A three-helix minibinder against ribosomal protein uS7

The surface that the binder covered on bacterial small ribosomal subunit protein uS7 ran from a pair of strands across the last helix to the C-terminal tail. It mixed aromatic and aliphatic side chains with charged ones. The structures and effects below came from computation, not measurement, and real binding may differ.

Target sequence: MSRKKKTYKAHSCTDYKYRSLEVSKLINVLMKSGEKTKAENIVYSVLSMIHSNQERSLEVFLQALENIKPLVEVKSKRVGGANYRIPVEVKHTRRTTLALRWLKTASTIRSEKTMSLKLYKELMDALTKKGTAIKYRDEMHKLAEVNKAFSHFKF

Starting binder, 68 residues: QPVSDSEIRRYARKMVDYNKRIYGGEGDDEDEEELEKIFNEMMAFLGKLNKEDLKKLIKEIREILAQQ

Predicted structure:
Amino acid sequence: MSRKKKTYKAHSCTDYKYRSLEVSKLINVLMKSGEKTKAENIVYSVLSMIHSNQERSLEVFLQALENIKPLVEVKSKRVGGANYRIPVEVKHTRRTTLALRWLKTASTIRSEKTMSLKLYKELMDALTKKGTAIKYRDEMHKLAEVNKAFSHFKF
Amino acid sequence: QPVSDSEIRRYARKMVDYNKRIYGGEGDDEDEEELEKIFNEMMAFLGKLNKEDLKKLIKEIREILAQQ
Repeated sequence: MSRKKKTYKAHSCTDYKYRSLEVSKLINVLMKSGEKTKAENIVYSVLSMIHSNQERSLEVFLQALENIKPLVEVKSKRVGGANYRIPVEVKHTRRTTLALRWLKTASTIRSEKTMSLKLYKELMDALTKKGTAIKYRDEMHKLAEVNKAFSHFKF
Repeated sequence: QPVSDSEIRRYARKMVDYNKRIYGGEGDDEDEEELEKIFNEMMAFLGKLNKEDLKKLIKEIREILAQQ
């Protein structure tokens, strides 16, 4: 008998300080080589820089993240022996994954001195719908708009 | 540098040609690396466009497709 019972581990995957699945996922995205404590220190430092009140800080983080979440993405599809890219609607759970990945990537390329400062500045930019993570989202949405022109045309 | 109308027309043609090669079976040659480069150029160009320029690009694409 190799089948295992499904477990409800979603609440056990939240972070210990903010009790948030999204914060826990950000810690995991930033983690390198199993160094969870280092990633936690970065994330918690950033959240404390946003606001001293934990509930208010979490609210701001979640709003910035919501601004980054895409509605569409481009997937590869094979046609006639070649791969090409088409826009598809993004499932709700994947929107968070993409947003966190883009937040990390956008932060790492910034010029500030520490990862904490890079991540903080990127989140604050995202809150006003600016920054590189928002640019990634906007580029994906622009491609989706362009590809609508091809969806009704037979080559 | 601002995006010119001539650049918009050039990329509209490039995007139509790209889709024609893929969808029309003209892209069955084995140059997937070249197609990836063209796609990345198209994405970089889209990143430069404001909303008004994006509308111009889509209009140009539709005009090119209507002539075919």

Each design was made from the current lead, initially the starting binder, and compared with it. All mutations were in the binder.

1. In terms of predicted binding, M15Q was a large step backward. Met15, in helix 1, had only grazed target Val146 and Phe150, yet with glutamine the binder could not be placed reliably. A polar amide may have been unwelcome beside these nonpolar groups.

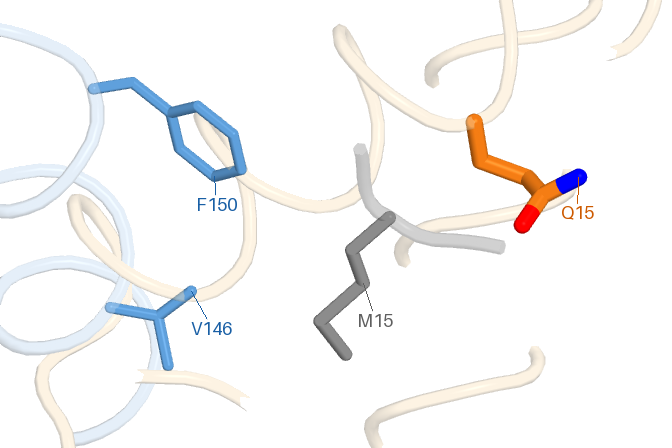
M15Q beside target Val146 and Phe150, with the old side chain gray, the new one orange and target residues blue. Dashes in these pictures mark polar contacts in a single prediction; only those that persist from model to model count as bonds in the text.

2. With I22V, the modelled association seemed to hold, and the lead stayed as it was. Ile22, in helix 1, had rested against target Tyr84, whereas the shorter valine kept no consistent contact. That packing apparently contributed little.

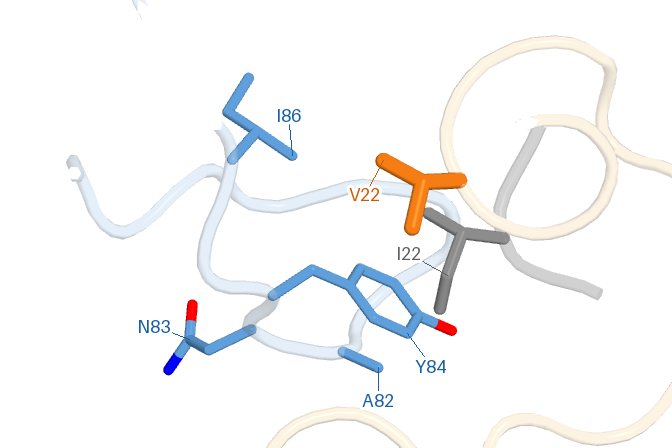
I22V with target Asn83, Tyr84 and Ile86.

3. The prediction for D28E, F39L, M43F and L65M together was severely impaired binding. Loop residue Asp28 had been peripheral, but Phe39 had met target Arg85 and Leu143, Met43 target Glu139 and Leu143, and Leu65 the target's terminal phenylalanines. No dependable arrangement emerged, and the failure could not be assigned to one mutation.

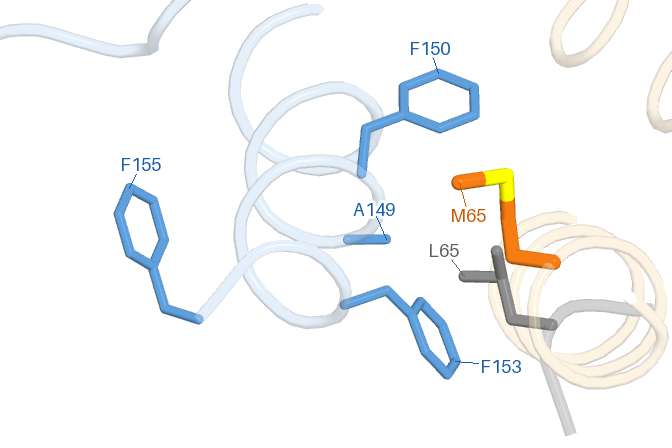
L65M with target Phe150, Phe153 and Phe155.

4. D28Q left the predicted stability of the complex essentially unchanged and was not kept. Asp28 had merely brushed target Gly80, and glutamine found no lasting partner, so this loop charge seemed dispensable.

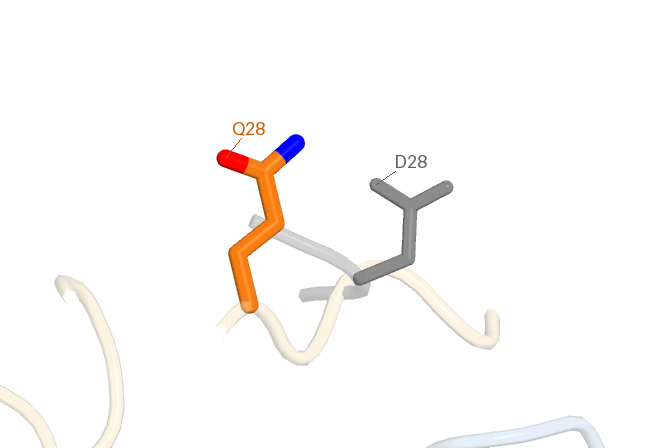
D28Q, with no target residue near enough to be drawn.

5. I61M was classed as strongly affinity-reducing in the prediction. Ile61, in helix 3, had leaned on target Phe150, and methionine gave no trustworthy binding geometry. Both are hydrophobic, so the compact, branched shape of isoleucine probably mattered.

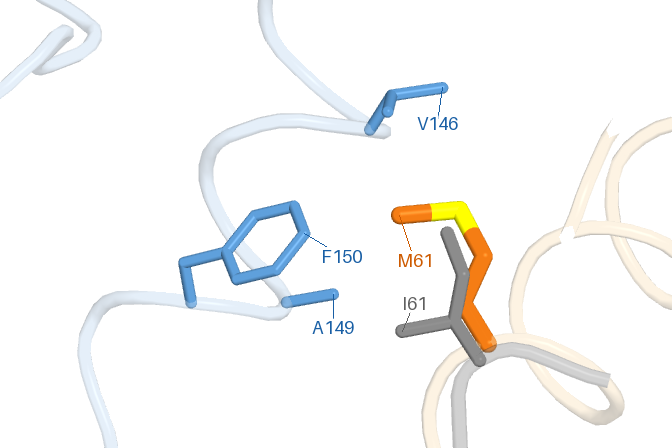
I61M with target Val146, Ala149 and Phe150.

6. I would call Y23M, F39W, L46Q and G47R together a heavy loser for predicted binding. Tyr23 had touched target Tyr84 and Phe155, while in helix 2, Phe39 and Leu46 had covered target Leu143 and Gly47 had lain near target Glu139 and Lys142. The binder's position became uncertain. Polarity or crowding along helix 2 was a plausible but unisolated cause.

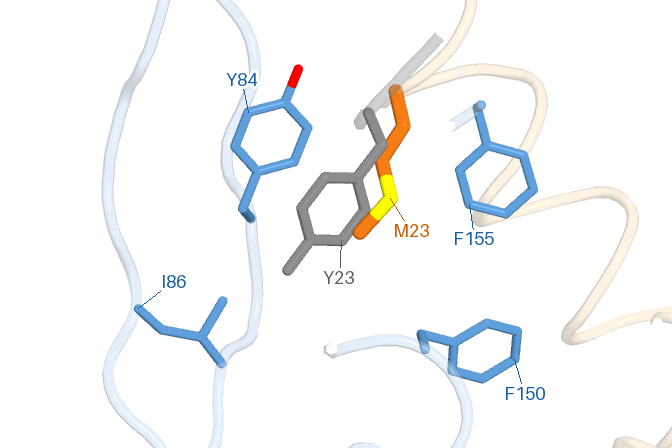
Y23M with target Tyr84, Phe150 and Phe155.

7. For computed binding, L49V was an improvement, and it became the current lead. Leucine and valine at this loop position both made a backbone hydrogen bond to target Lys142, so the contacts did not explain the gain.

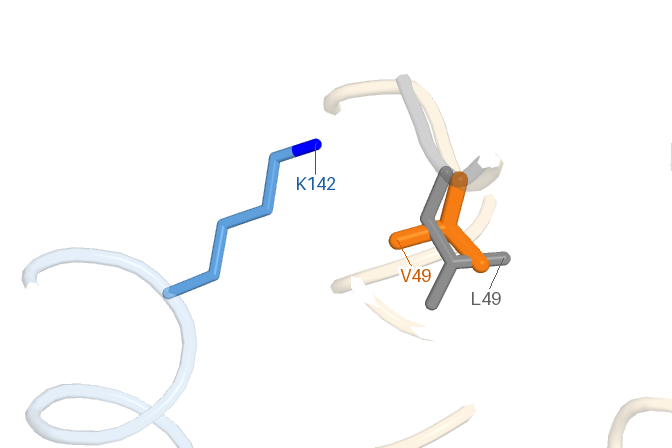
L49V with target Lys142.

8. With I61Y, the predicted association deteriorated sharply. The isoleucine contact with target Phe150 gave way to a complex that could not be modelled with confidence. As with methionine, a longer side chain probably fitted this site poorly.

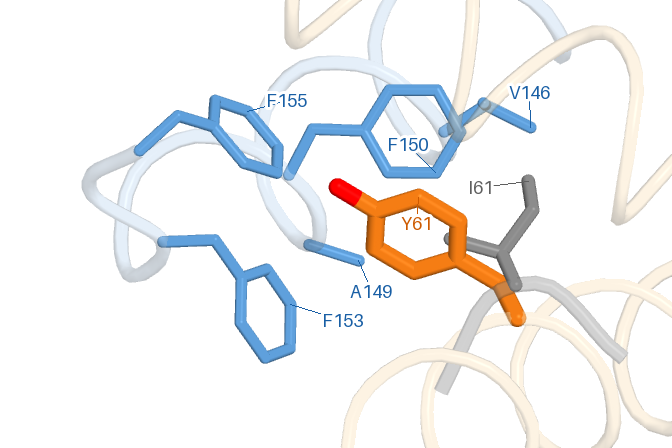
I61Y with target Val146, Phe150 and Phe153.

9. For N19Q, E32V, I58L and L65A combined, the model indicated impaired binding. Gln19 and Leu58 kept their predecessors' partners, but Val32 lost the hydrogen bond to target Asn83, and Ala65 no longer reached target Phe150. The binder also shifted, breaking the salt bridge from its Glu36 to target Arg85. No single cause could be separated.

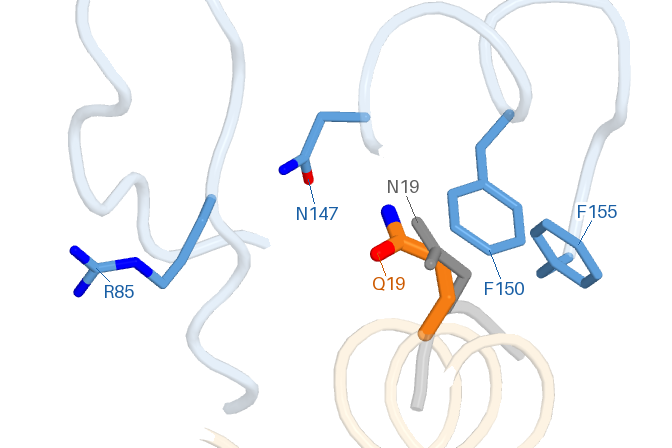
N19Q with target Asn147, Phe150 and Phe155.

10. L65R was predicted to destabilize the complex. Leu65, late in helix 3, had nestled among target Phe150, Phe153 and Phe155. Arginine retained Phe150 and hydrogen-bonded to the target backbone at Ala149 and Phe150, but left the other rings, and binder Tyr23 lost Phe155 too. The new bonds apparently did not repay the lost packing.

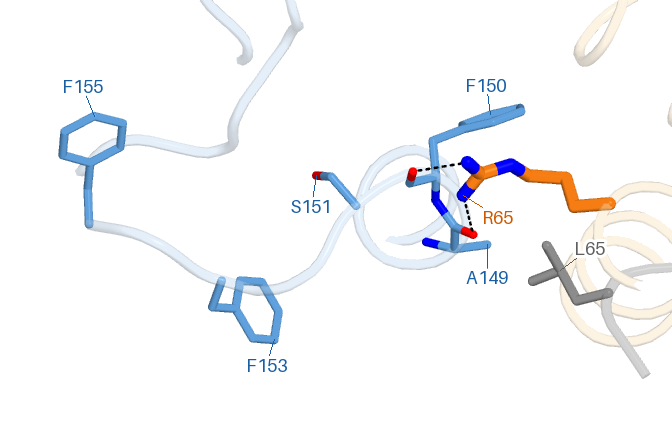
L65R with target Ala149, Phe150, Phe153 and Phe155.

11. N19F was classed as affinity-enhancing by the model and was carried forward. Asn19, in helix 1, had touched target Phe150 and Phe155. Phenylalanine gave up Phe155 but reached target Pro87 and Leu143, plausibly filling a hydrophobic space between strand and helix. Binder Tyr23 also gained packing against target Phe150 and a hydrogen bond to target Asn147.

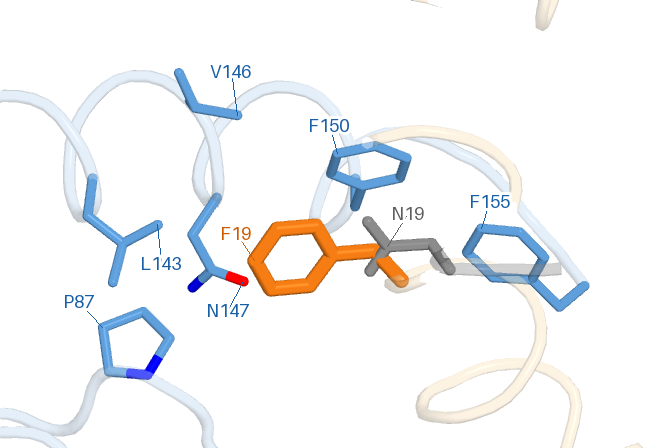
N19F with target Pro87, Leu143 and Phe150.

12. I would call E32A neutral for predicted binding, and it was not retained. Glu32, in helix 2, had formed a salt bridge with target Arg78 and a hydrogen bond to target Asn83. Alanine lost both, while binder Gln68 picked up target Phe153. Polar pairs often add little because water competes for them, which may have applied here.

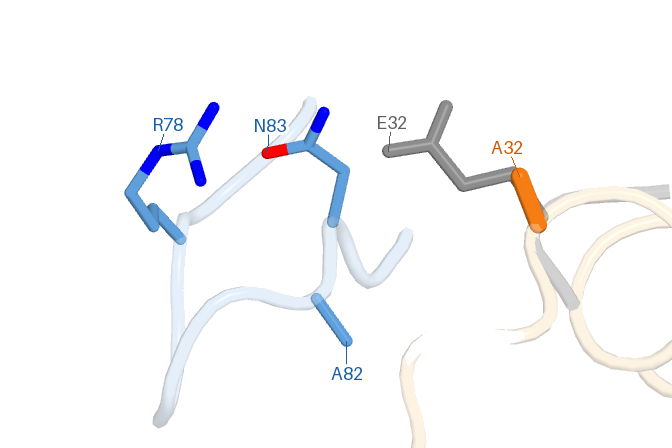
E32A with target Arg78 and Asn83.

13. In modelled binding, F39L was a major step backward. Phe39 had spanned target Val74, Arg85 and Leu143, whereas leucine reached only Arg85. Binder Tyr18 and Arg21 also lost target Tyr84, suggesting that the ring had helped seat the binder against the strands.

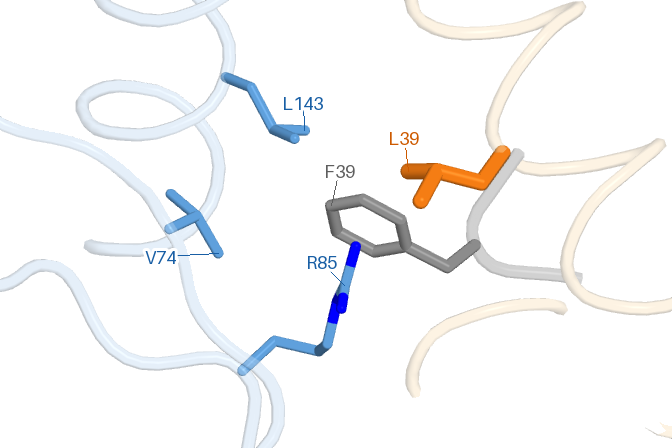
F39L with target Val74, Arg85 and Leu143.

14. With L57E, the computed association seemed to deteriorate greatly. Leu57, in helix 3, had made only glancing contact with target Val146, yet glutamate left the binding mode unresolved. The charge may have disturbed the binder's own core.

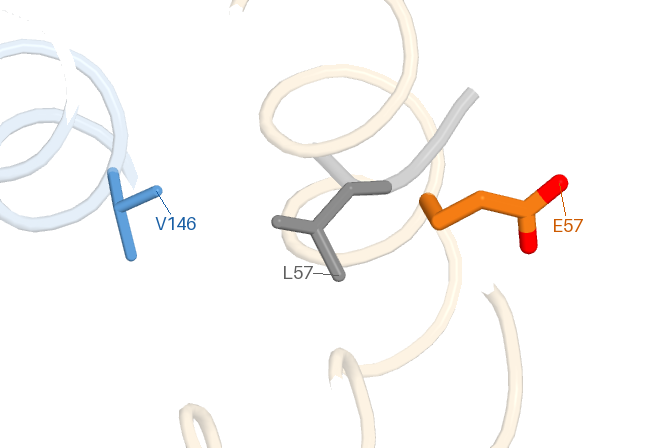
L57E with target Val146.

15. The model gave R62A essentially unaltered binding, so the lead stood. Arg62, in helix 3, had only skimmed target Ala149, and alanine had no regular partner. The long charged side chain seemed unnecessary there.

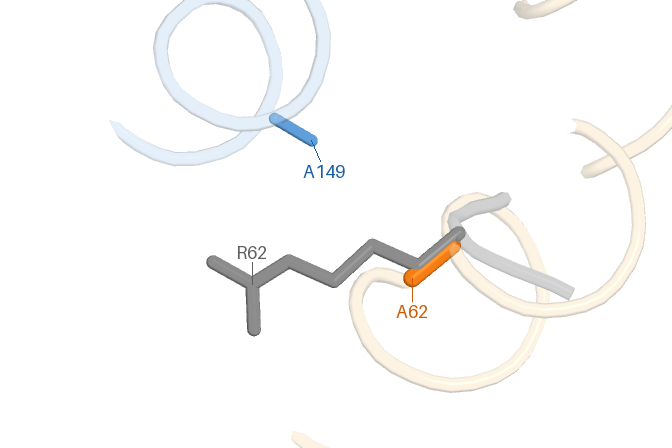
R62A with target Ala149.

16. Together, I22A, Y23E, L54H and L65R were predicted to stabilize the complex, and this design became the current lead. Ala22 kept target Tyr84 and Ile86 and added a backbone hydrogen bond to target Lys77. Glu23 traded tyrosine's hydrogen bond to target Asn147 for a salt bridge with target Lys154. His54 hydrogen-bonded to target Glu145, which leucine had only touched, and Arg65 bonded to the backbone of target Phe150 while retaining Phe153. Binder Phe19 also spread onto target Ile86, Val146 and Asn147. Credit belonged to the set, especially as L65R alone had been unfavorable in an earlier background.

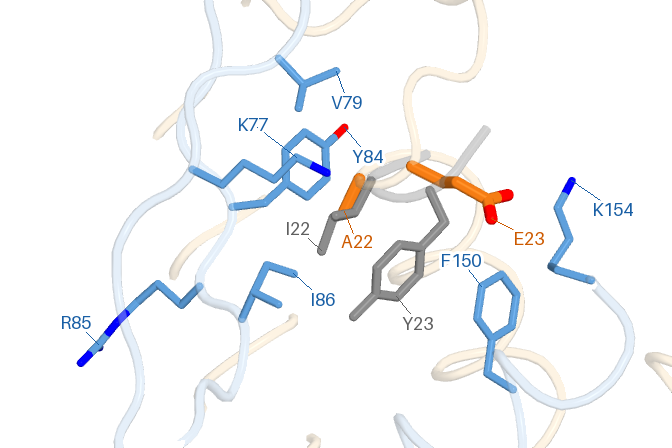
Y23E and I22A with target Lys77, Tyr84, Ile86 and Lys154.

17. F39W was classed as reducing predicted affinity. Tryptophan kept phenylalanine's target partners, Val74, Arg85 and Leu143, but binder Ala22 lost target Ile86, binder Arg62 lost target Phe153, and the salt bridge to target Lys154 broke. The larger ring may have nudged the binder out of register. With leucine also unfavorable, phenylalanine seemed the best fit.

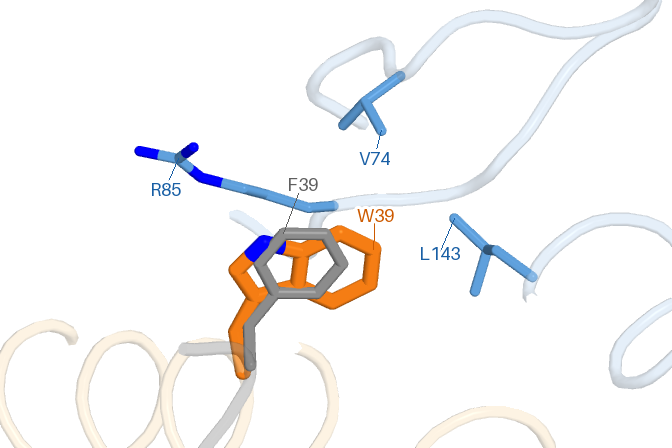
F39W with target Val74, Arg85 and Leu143.

18. I would call D5E, E23Y, M42I and R65L jointly neutral for predicted binding, and none was kept. Positions 5 and 42 had little or no target contact before or after. Tyr23 exchanged the salt bridge for broader packing and a hydrogen bond to target Asn147, while Leu65 lay against target Ala149 and Phe150 without arginine's hydrogen bond. The charged and uncharged pairs therefore appeared to be comparable solutions.

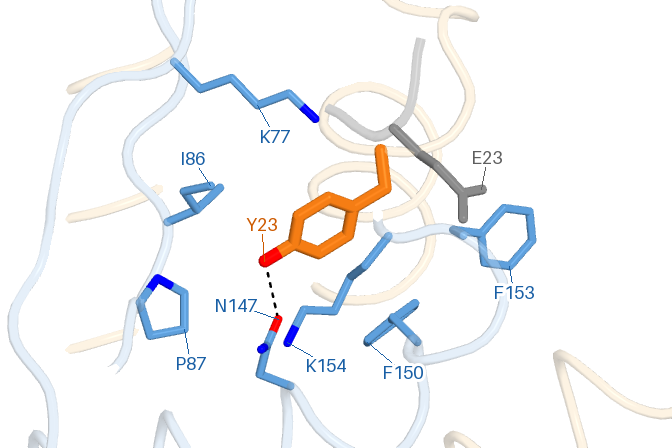
E23Y with target Asn147, Phe150, Phe153 and Lys154.

Design 16 was the best overall, carrying N19F, I22A, Y23E, L49V, L54H and L65R. Its interface was modelled with confidence, and its predicted binding was far better than the starting binder's.

Final binder: QPVSDSEIRRYARKMVDYFKRAEGGEGDDEDEEELEKIFNEMMAFLGKVNKEDHKKLIKEIREIRAQQ

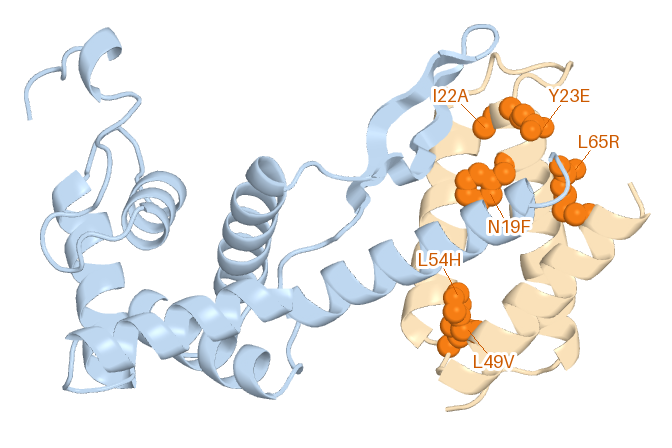
The final complex, with the target pale blue, the binder pale orange and the side chains that differ from the start as orange spheres.

The predictions favored a closely fitted hydrophobic center over target Val74, Pro87, Leu143, Val146 and Phe150. On the binder, that meant phenylalanine at 19 and 39 and isoleucine at 61, supported by nonpolar Met15 and Leu57. Valine was preferred to leucine at 49, where the backbone, like that of binder Leu46, bonded to target Lys142.

The edges allowed more choice. Binder Ala22, Glu23, His54 and Arg65 were favored as a group, although tyrosine at 23 with leucine at 65 did about as well, and positions 28, 32 and 62 tolerated the substitutions tried. The predictions argued against shrinking or enlarging the side chain at 39, lengthening it at 61, introducing arginine at 65 on its own, and putting polar groups at 15 or 57, however slight their target contacts looked.